Q: The target is a helix-turn-helix transcriptional regulator from Exiguobacterium, possibly just one domain: MNDAFLALIEFRRKKSKLTRREVAQRLEVDTSTYYRKESGKTEFTATEIFRVISLLGMEKDVEQQIFLNKGCVKATEEC

The starting antibody Fv is: VH: QVQLQQSGPRLVRPSQTLSLTCAISGDSVSISTSWWSWIRQSPSRGLEWLGRTGYRVYWFDDYAVSVKSRITVNPDTSRNQFTLQLNSVTPEDTALYYCARTNRATRASLDYFDYWGQGTLVTVSS VL: QSALTQPASVSGSPGQSITISCTGTSSDIGDSDSVSWYQQHPDKAPKVLLYEVSKRASGVSSRFSGSKSGNTASLTISGLQAEDQADYHCSSEDDFNLIVFGGGTKLTVL

Predicted structure:
Amino acid sequence: MNDAFLALIEFRRKKSKLTRREVAQRLEVDTSTYYRKESGKTEFTATEIFRVISLLGMEKDVEQQIFLNKGCVKATEEC
Amino acid sequence: QVQLQQSGPRLVRPSQTLSLTCAISGDSVSISTSWWSWIRQSPSRGLEWLGRTGYRVYWFDDYAVSVKSRITVNPDTSRNQFTLQLNSVTPEDTALYYCARTNRATRASLDYFDYWGQGTLVTVSS
Amino acid sequence: QSALTQPASVSGSPGQSITISCTGTSSDIGDSDSVSWYQQHPDKAPKVLLYEVSKRASGVSSRFSGSKSGNTASLTISGLQAEDQADYHCSSEDDFNLIVFGGGTKLTVL
Repeated sequence: MNDAFLALIEFRRKKSKLTRREVAQRLEVDTSTYYRKESGKTEFTATEIFRVISLLGMEKDVEQQIFLNKGCVKATEEC
Repeated sequence: QVQLQQSGPRLVRPSQTLSLTCAISGDSVSISTSWWSWIRQSPSRGLEWLGRTGYRVYWFDDYAVSVKSRITVNPDTSRNQFTLQLNSVTPEDTALYYCARTNRATRASLDYFDYWGQGTLVTVSS
Repeated sequence: QSALTQPASVSGSPGQSITISCTGTSSDIGDSDSVSWYQQHPDKAPKVLLYEVSKRASGVSSRFSGSKSGNTASLTISGLQAEDQADYHCSSEDDFNLIVFGGGTKLTVL
């Protein structure tokens, strides 16, 4: 999970006025585990990423990141 | 090394706006490893965190519930400083005001206040 | 009114150990890894001692240690010295990323 995506998760969570506890409950993880994932100390699972995207309405943001990264996705090109 | 230098008035009348400035040297107000906070201290309430601003891809602001209707913390990248504005003050806002930096090793982790300004005693009185 | 509860004062003799408590809720202490402790001498800004519950800041003596159990964090000072006489504040970040402080504890070294 890259730094910009983690920052976006935190930004969207705060804009939605959700606590770390509320998101952790939706992801079925304890609050301290969620905190470590959001901070980048521990990775989200694929299921947790999907749930976070759905919970925070990030589908459009993920599509935009995919399109921007595809502009730099060619392994033989440096971005 | 980081240094925080505070400035601003020391006497403010009730109902006016309290404005303080914290100038930063040795760091940048927009560096993604730091939060910039205002904290005040009074005998009756002890230390009270008021709010902060910080940059990480986005500018983030967080304000204490007790003051969120009256407070603004603004970064100023051109002057490398950040300001406190607290509107509609009363004598209960009389306190020693500090600006402080939080060093965060990761972008979402807030650990502790490692550098503090010198403090500004602000009296709110008619 | 402080979000975190500390005793107003604690005293001890040189060489003794003392413990200062900091009690909150699950949302600010129980579930948090971000508890920190500050020492403040008269007319000085606070100085960090511990962060992340038990980690010592750079240059802080190993006489200072921290722990947490349930909703209570603790600062322990062993081998008490006269210069340890100061105010001590606990702090944590709650579920909304808001910082809260305890009311402070005045330590007197007799």

Where do they meet?

A: VH lies against the target's helical stretch from D3 to K14, while acidic VL residues pair with the target's R20, R21, R36 and K41. Numbering is sequential along each chain; antibody residues are marked VH or VL, and unmarked ones are the target's. All structures and binding effects here come from computation, not measurement.

Q: With that design as the baseline, what does VH R56T + VL N97S do?

A: The pair is predicted to be harmless, with no gain, so the baseline stays. VH T56 still touches A7 but gives up the salt bridge to E10. VL S97 keeps the hydrogen bond to R13 and adds others to E10 and R20, which may compensate.

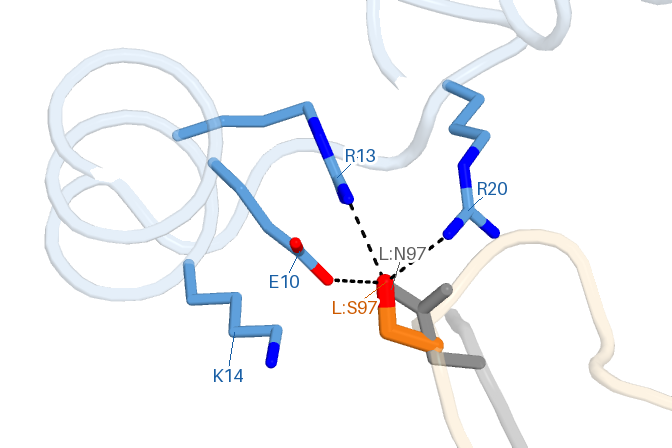
VL N97S, with the old side chain gray, the new one orange, and target E10, R13, K14 and R20 blue. Only one of the repeated predictions is pictured each time, with dashes for its possible hydrogen bonds; some don't hold up in repeat predictions, and the text doesn't count them.

Q: What about VH R107K + VL S26D?

A: The predicted effect is neutral. VH R107 holds D3 and L6, whereas the lysine only grazes K41, and VL D26 loses the serine's hydrogen bond to R21. These contacts appear dispensable.

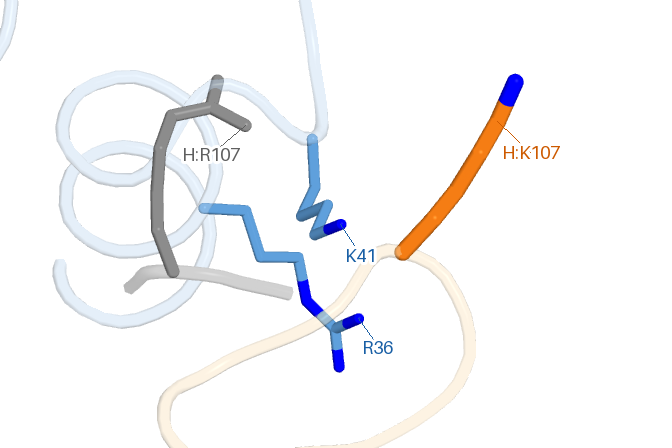
VH R107K near R36 and K41, with the old binder overlaid on the new pose.

Q: And VL S26T alone?

A: It is predicted to be harmless. The hydrogen bond to R21 disappears again, as does the salt bridge from VH R107 to D3, suggesting that neither contributes much.

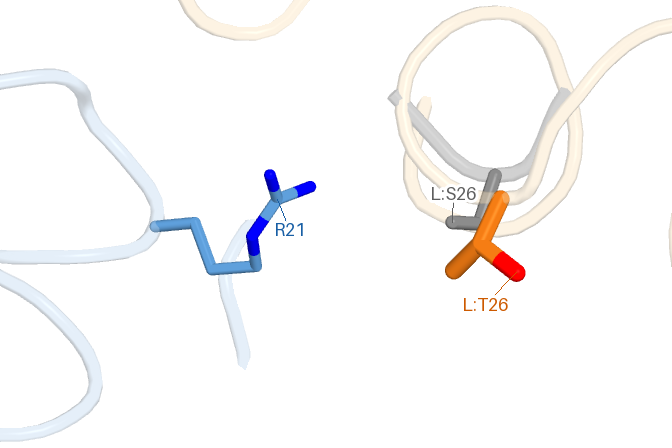
VL S26T beside R21.

Q: How does VH A108S fare?

A: Predicted binding hardly changes. The alanine rests against S39, while the more polar serine finds no lasting partner, so that small contact seems unimportant.

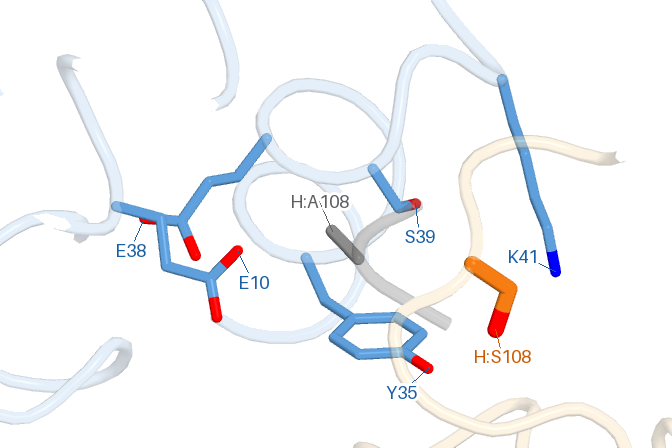
VH A108S with E10, Y35, E38, S39 and K41.

Q: What happens with VH R107H?

A: This mutation is expected to be harmless too. The shorter, mostly uncharged histidine leaves D3 and L6 and merely brushes G40. No mutation so far is carried forward.

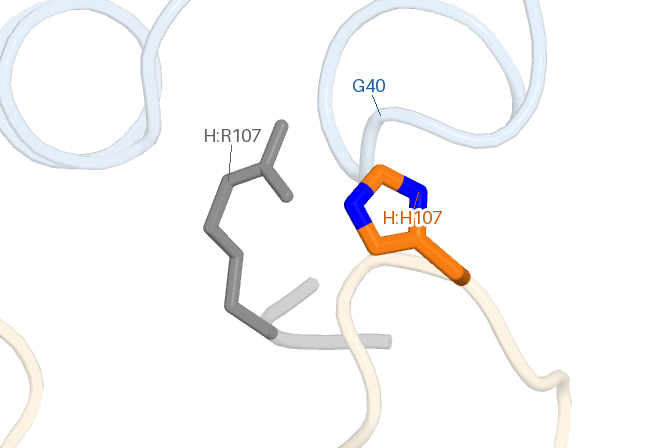
VH R107H near G40, with the old binder overlaid on the new pose.

Q: What comes of VL S27E + VL E93W?

A: That design is predicted to be harmful. In the baseline, VL S27 only skims R21, but VL E93 forms a salt bridge with R20. Replacing that charge with a bulky ring could be the cost, though the mutations are not separated and the new complex cannot be placed reliably.

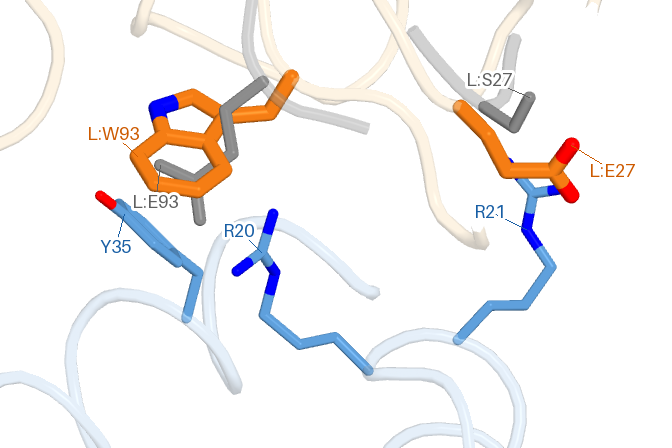
VL S27E + VL E93W overlaid on the earlier pose, with R20, R21 and Y35.

Q: And VH F60V?

A: It is also predicted to be harmful. The phenylalanine lies against E10, F11 and K14, a surface that valine is probably too short to cover. The model is too uncertain to show the valine's contacts.

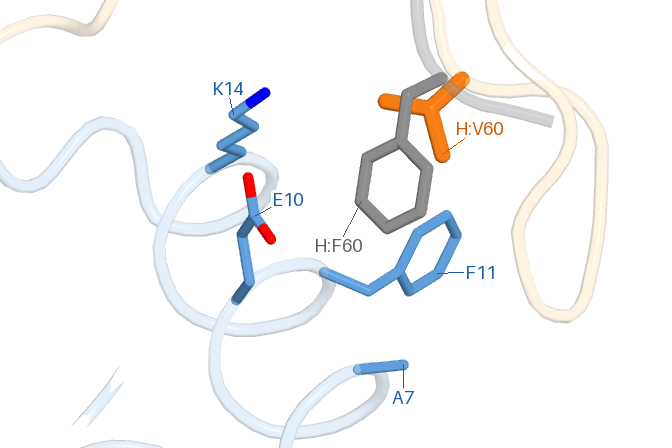
VH F60V overlaid on the earlier pose, with A7, E10, F11 and K14.

Q: What does VL S32Y do?

A: It is predicted to be helpful, and this design becomes the baseline. The serine has no stable contact, whereas the tyrosine packs against R20, T31 and Y35, and neighboring VL D33 gains a backbone hydrogen bond to Y35. An aromatic ring suits the flat faces of arginine and tyrosine. That probably outweighs losing VH F60's contact with K14 and VH R107's salt bridge to D3.

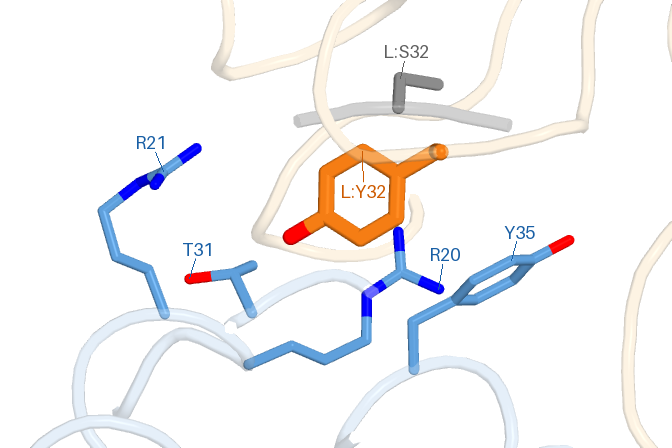
VL S32Y with R20, R21, T31 and Y35.

Q: How does VL N97S behave alone on this baseline?

A: Here it is predicted to be harmful. Serine hydrogen-bonds to R13 and R20 but lacks the asparagine's packing against K14. The starting design has no such packing to lose, which may explain the earlier neutral result, although VH R56T accompanies the mutation there.

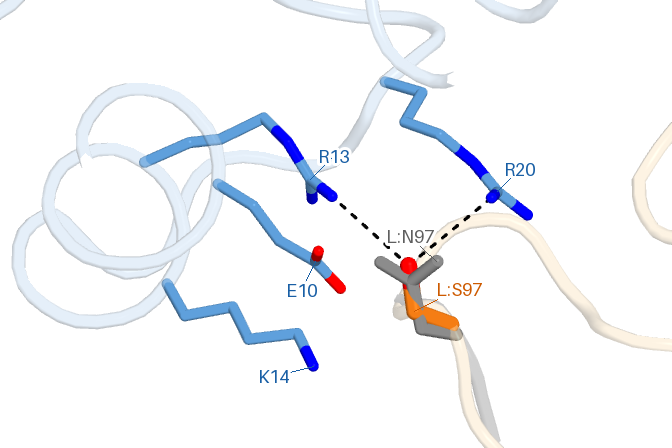
VL N97S with E10, R13, K14 and R20.

Q: What about VH Y58W + VH R107M?

A: Together they are predicted to be harmful. The larger ring contacts A7 and L8 instead of L8 and F11, and VH F60 loses E10. The methionine rests on D3, while this baseline's arginine only grazes S39 and G40. Since other replacements of VH R107 are tolerated, losing F11 is a plausible but unproven cause.

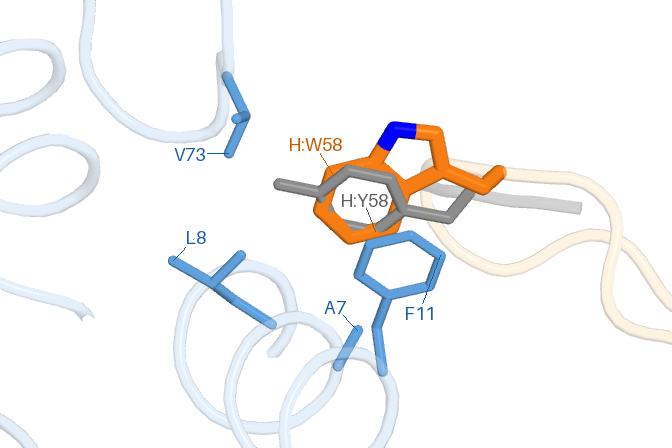
VH Y58W with A7, L8, F11 and V73.

Q: And VH R104H?

A: The prediction is neutral, so the baseline stands. Neither side chain engages the target steadily, and VH R107 regains its salt bridge to D3 without evident benefit.

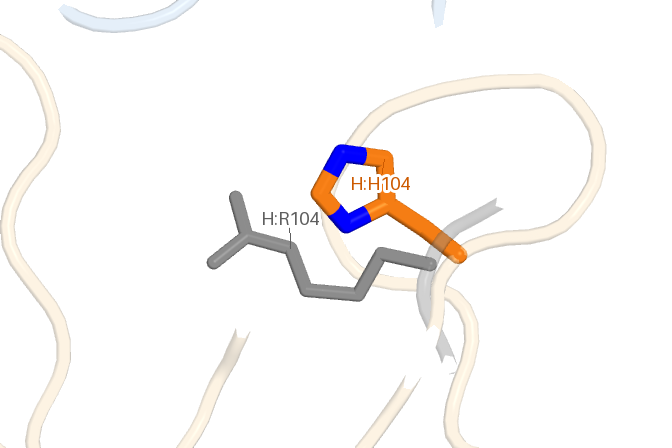
VH R104H, with no target residue near enough to draw.

Q: How does VH F60W + VL D31N turn out?

A: This combination is predicted to be harmful. Tryptophan still covers E10 and F11, trading A7 for K14. VL N31 stays against T31 but, being uncharged, forfeits the salt bridge to R21, and VL S26 loses its backbone hydrogen bond to that arginine. A looser hold on R21 may be responsible, though the larger ring could share the blame.

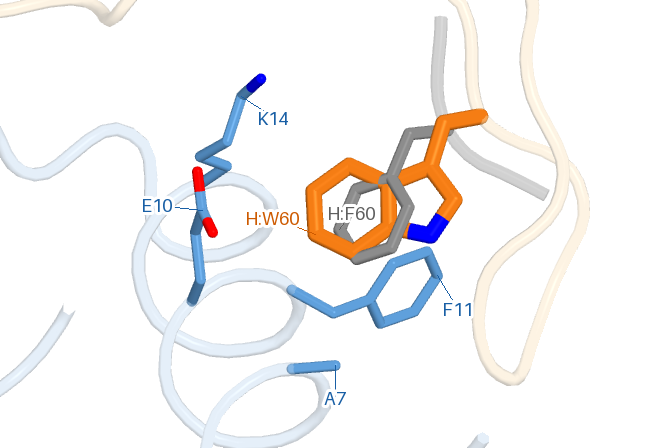
VH F60W with A7, E10, F11 and K14.

Q: What happens with VH T106Y + VL F96Y?

A: The pair is predicted to be helpful, and both join the baseline. VH T106 has no regular partner, but the tyrosine reaches D3, L6, A7 and S39 and hydrogen-bonds to E10. VL Y96 touches T19 just as the phenylalanine does. Elsewhere, VH Y58 gains a hydrogen bond to R12 and VH F60 recovers K14, while VL D33 loses its salt bridge to R36. The new contacts point to VH Y106, but no design isolates it.

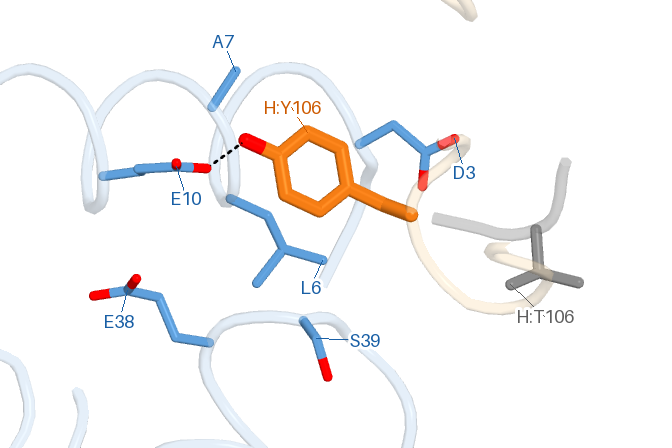
VH T106Y with D3, L6, A7, E10 and S39, the old binder overlaid on the new pose.

Q: What does VH F60S do?

A: It is predicted to be harmful. The small, polar serine scarcely reaches F11 and K14 and leaves E10 altogether. As with valine, the likely cost is the ring's broad contact with the helix.

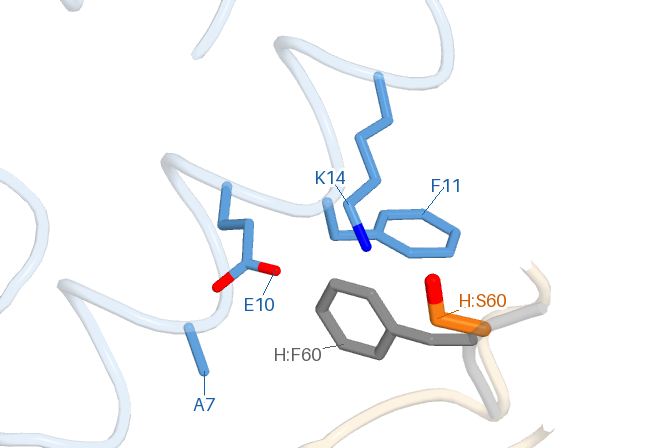
VH F60S with A7, E10, F11 and K14.

Q: And VH Y106K + VL D95Y?

A: That design is predicted to be very harmful, and it yields no dependable pose. It removes both the ring lying against L6 and A7 and the aspartate that pairs with R21, touches T19 and bonds backbone to backbone with R20. Either loss, or both, could explain the drop.

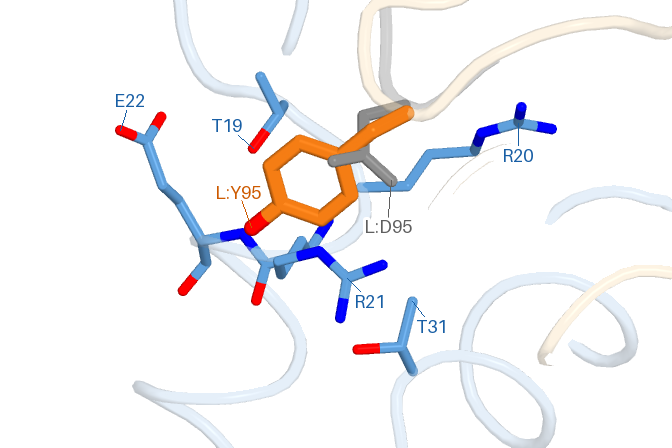
VL D95Y overlaid on the earlier pose, with T19, R20, R21, E22 and T31.

Q: Which design is best overall?

A: The one carrying VH T106Y + VL S32Y + VL F96Y is predicted to bind far better than the start, with moderate confidence in its modelled interface: VH: QVQLQQSGPRLVRPSQTLSLTCAISGDSVSISTSWWSWIRQSPSRGLEWLGRTGYRVYWFDDYAVSVKSRITVNPDTSRNQFTLQLNSVTPEDTALYYCARTNRAYRASLDYFDYWGQGTLVTVSS VL: QSALTQPASVSGSPGQSITISCTGTSSDIGDYDSVSWYQQHPDKAPKVLLYEVSKRASGVSSRFSGSKSGNTASLTISGLQAEDQADYHCSSEDDYNLIVFGGGTKLTVL

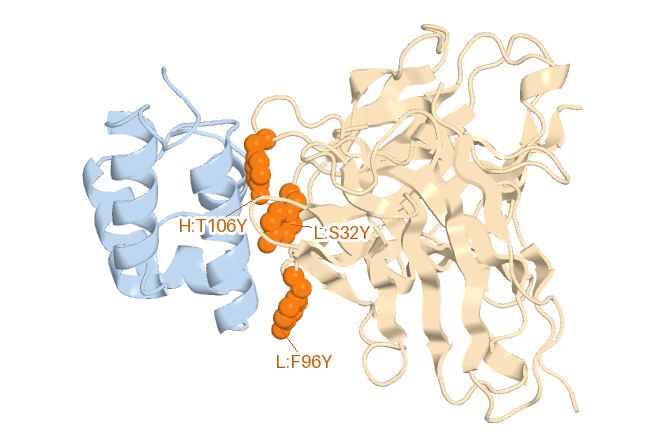
The whole final complex, with the target pale blue, the binder pale orange and the mutated side chains as orange spheres.

Q: So what does this target want from a binder?

A: The predictions favor aromatic rings where small side chains leave target surface uncovered: VL Y32 against R20, T31 and Y35, and probably VH Y106 against D3, L6, A7 and S39. They also favor keeping VH F60 and, less certainly, VH Y58 around F11, along with VL N97 beside R13 and K14.

Around the basic R20 and R21, they favor the acids VL D31, VL E93 and VL D95, although that evidence comes only from paired mutations. VL S26, VH R104, VH R107 and VH A108 tolerate some substitution without predicted gain. The changes to avoid are shrinking VH F60 and trading the acids facing R20 and R21 for neutral or bulky side chains.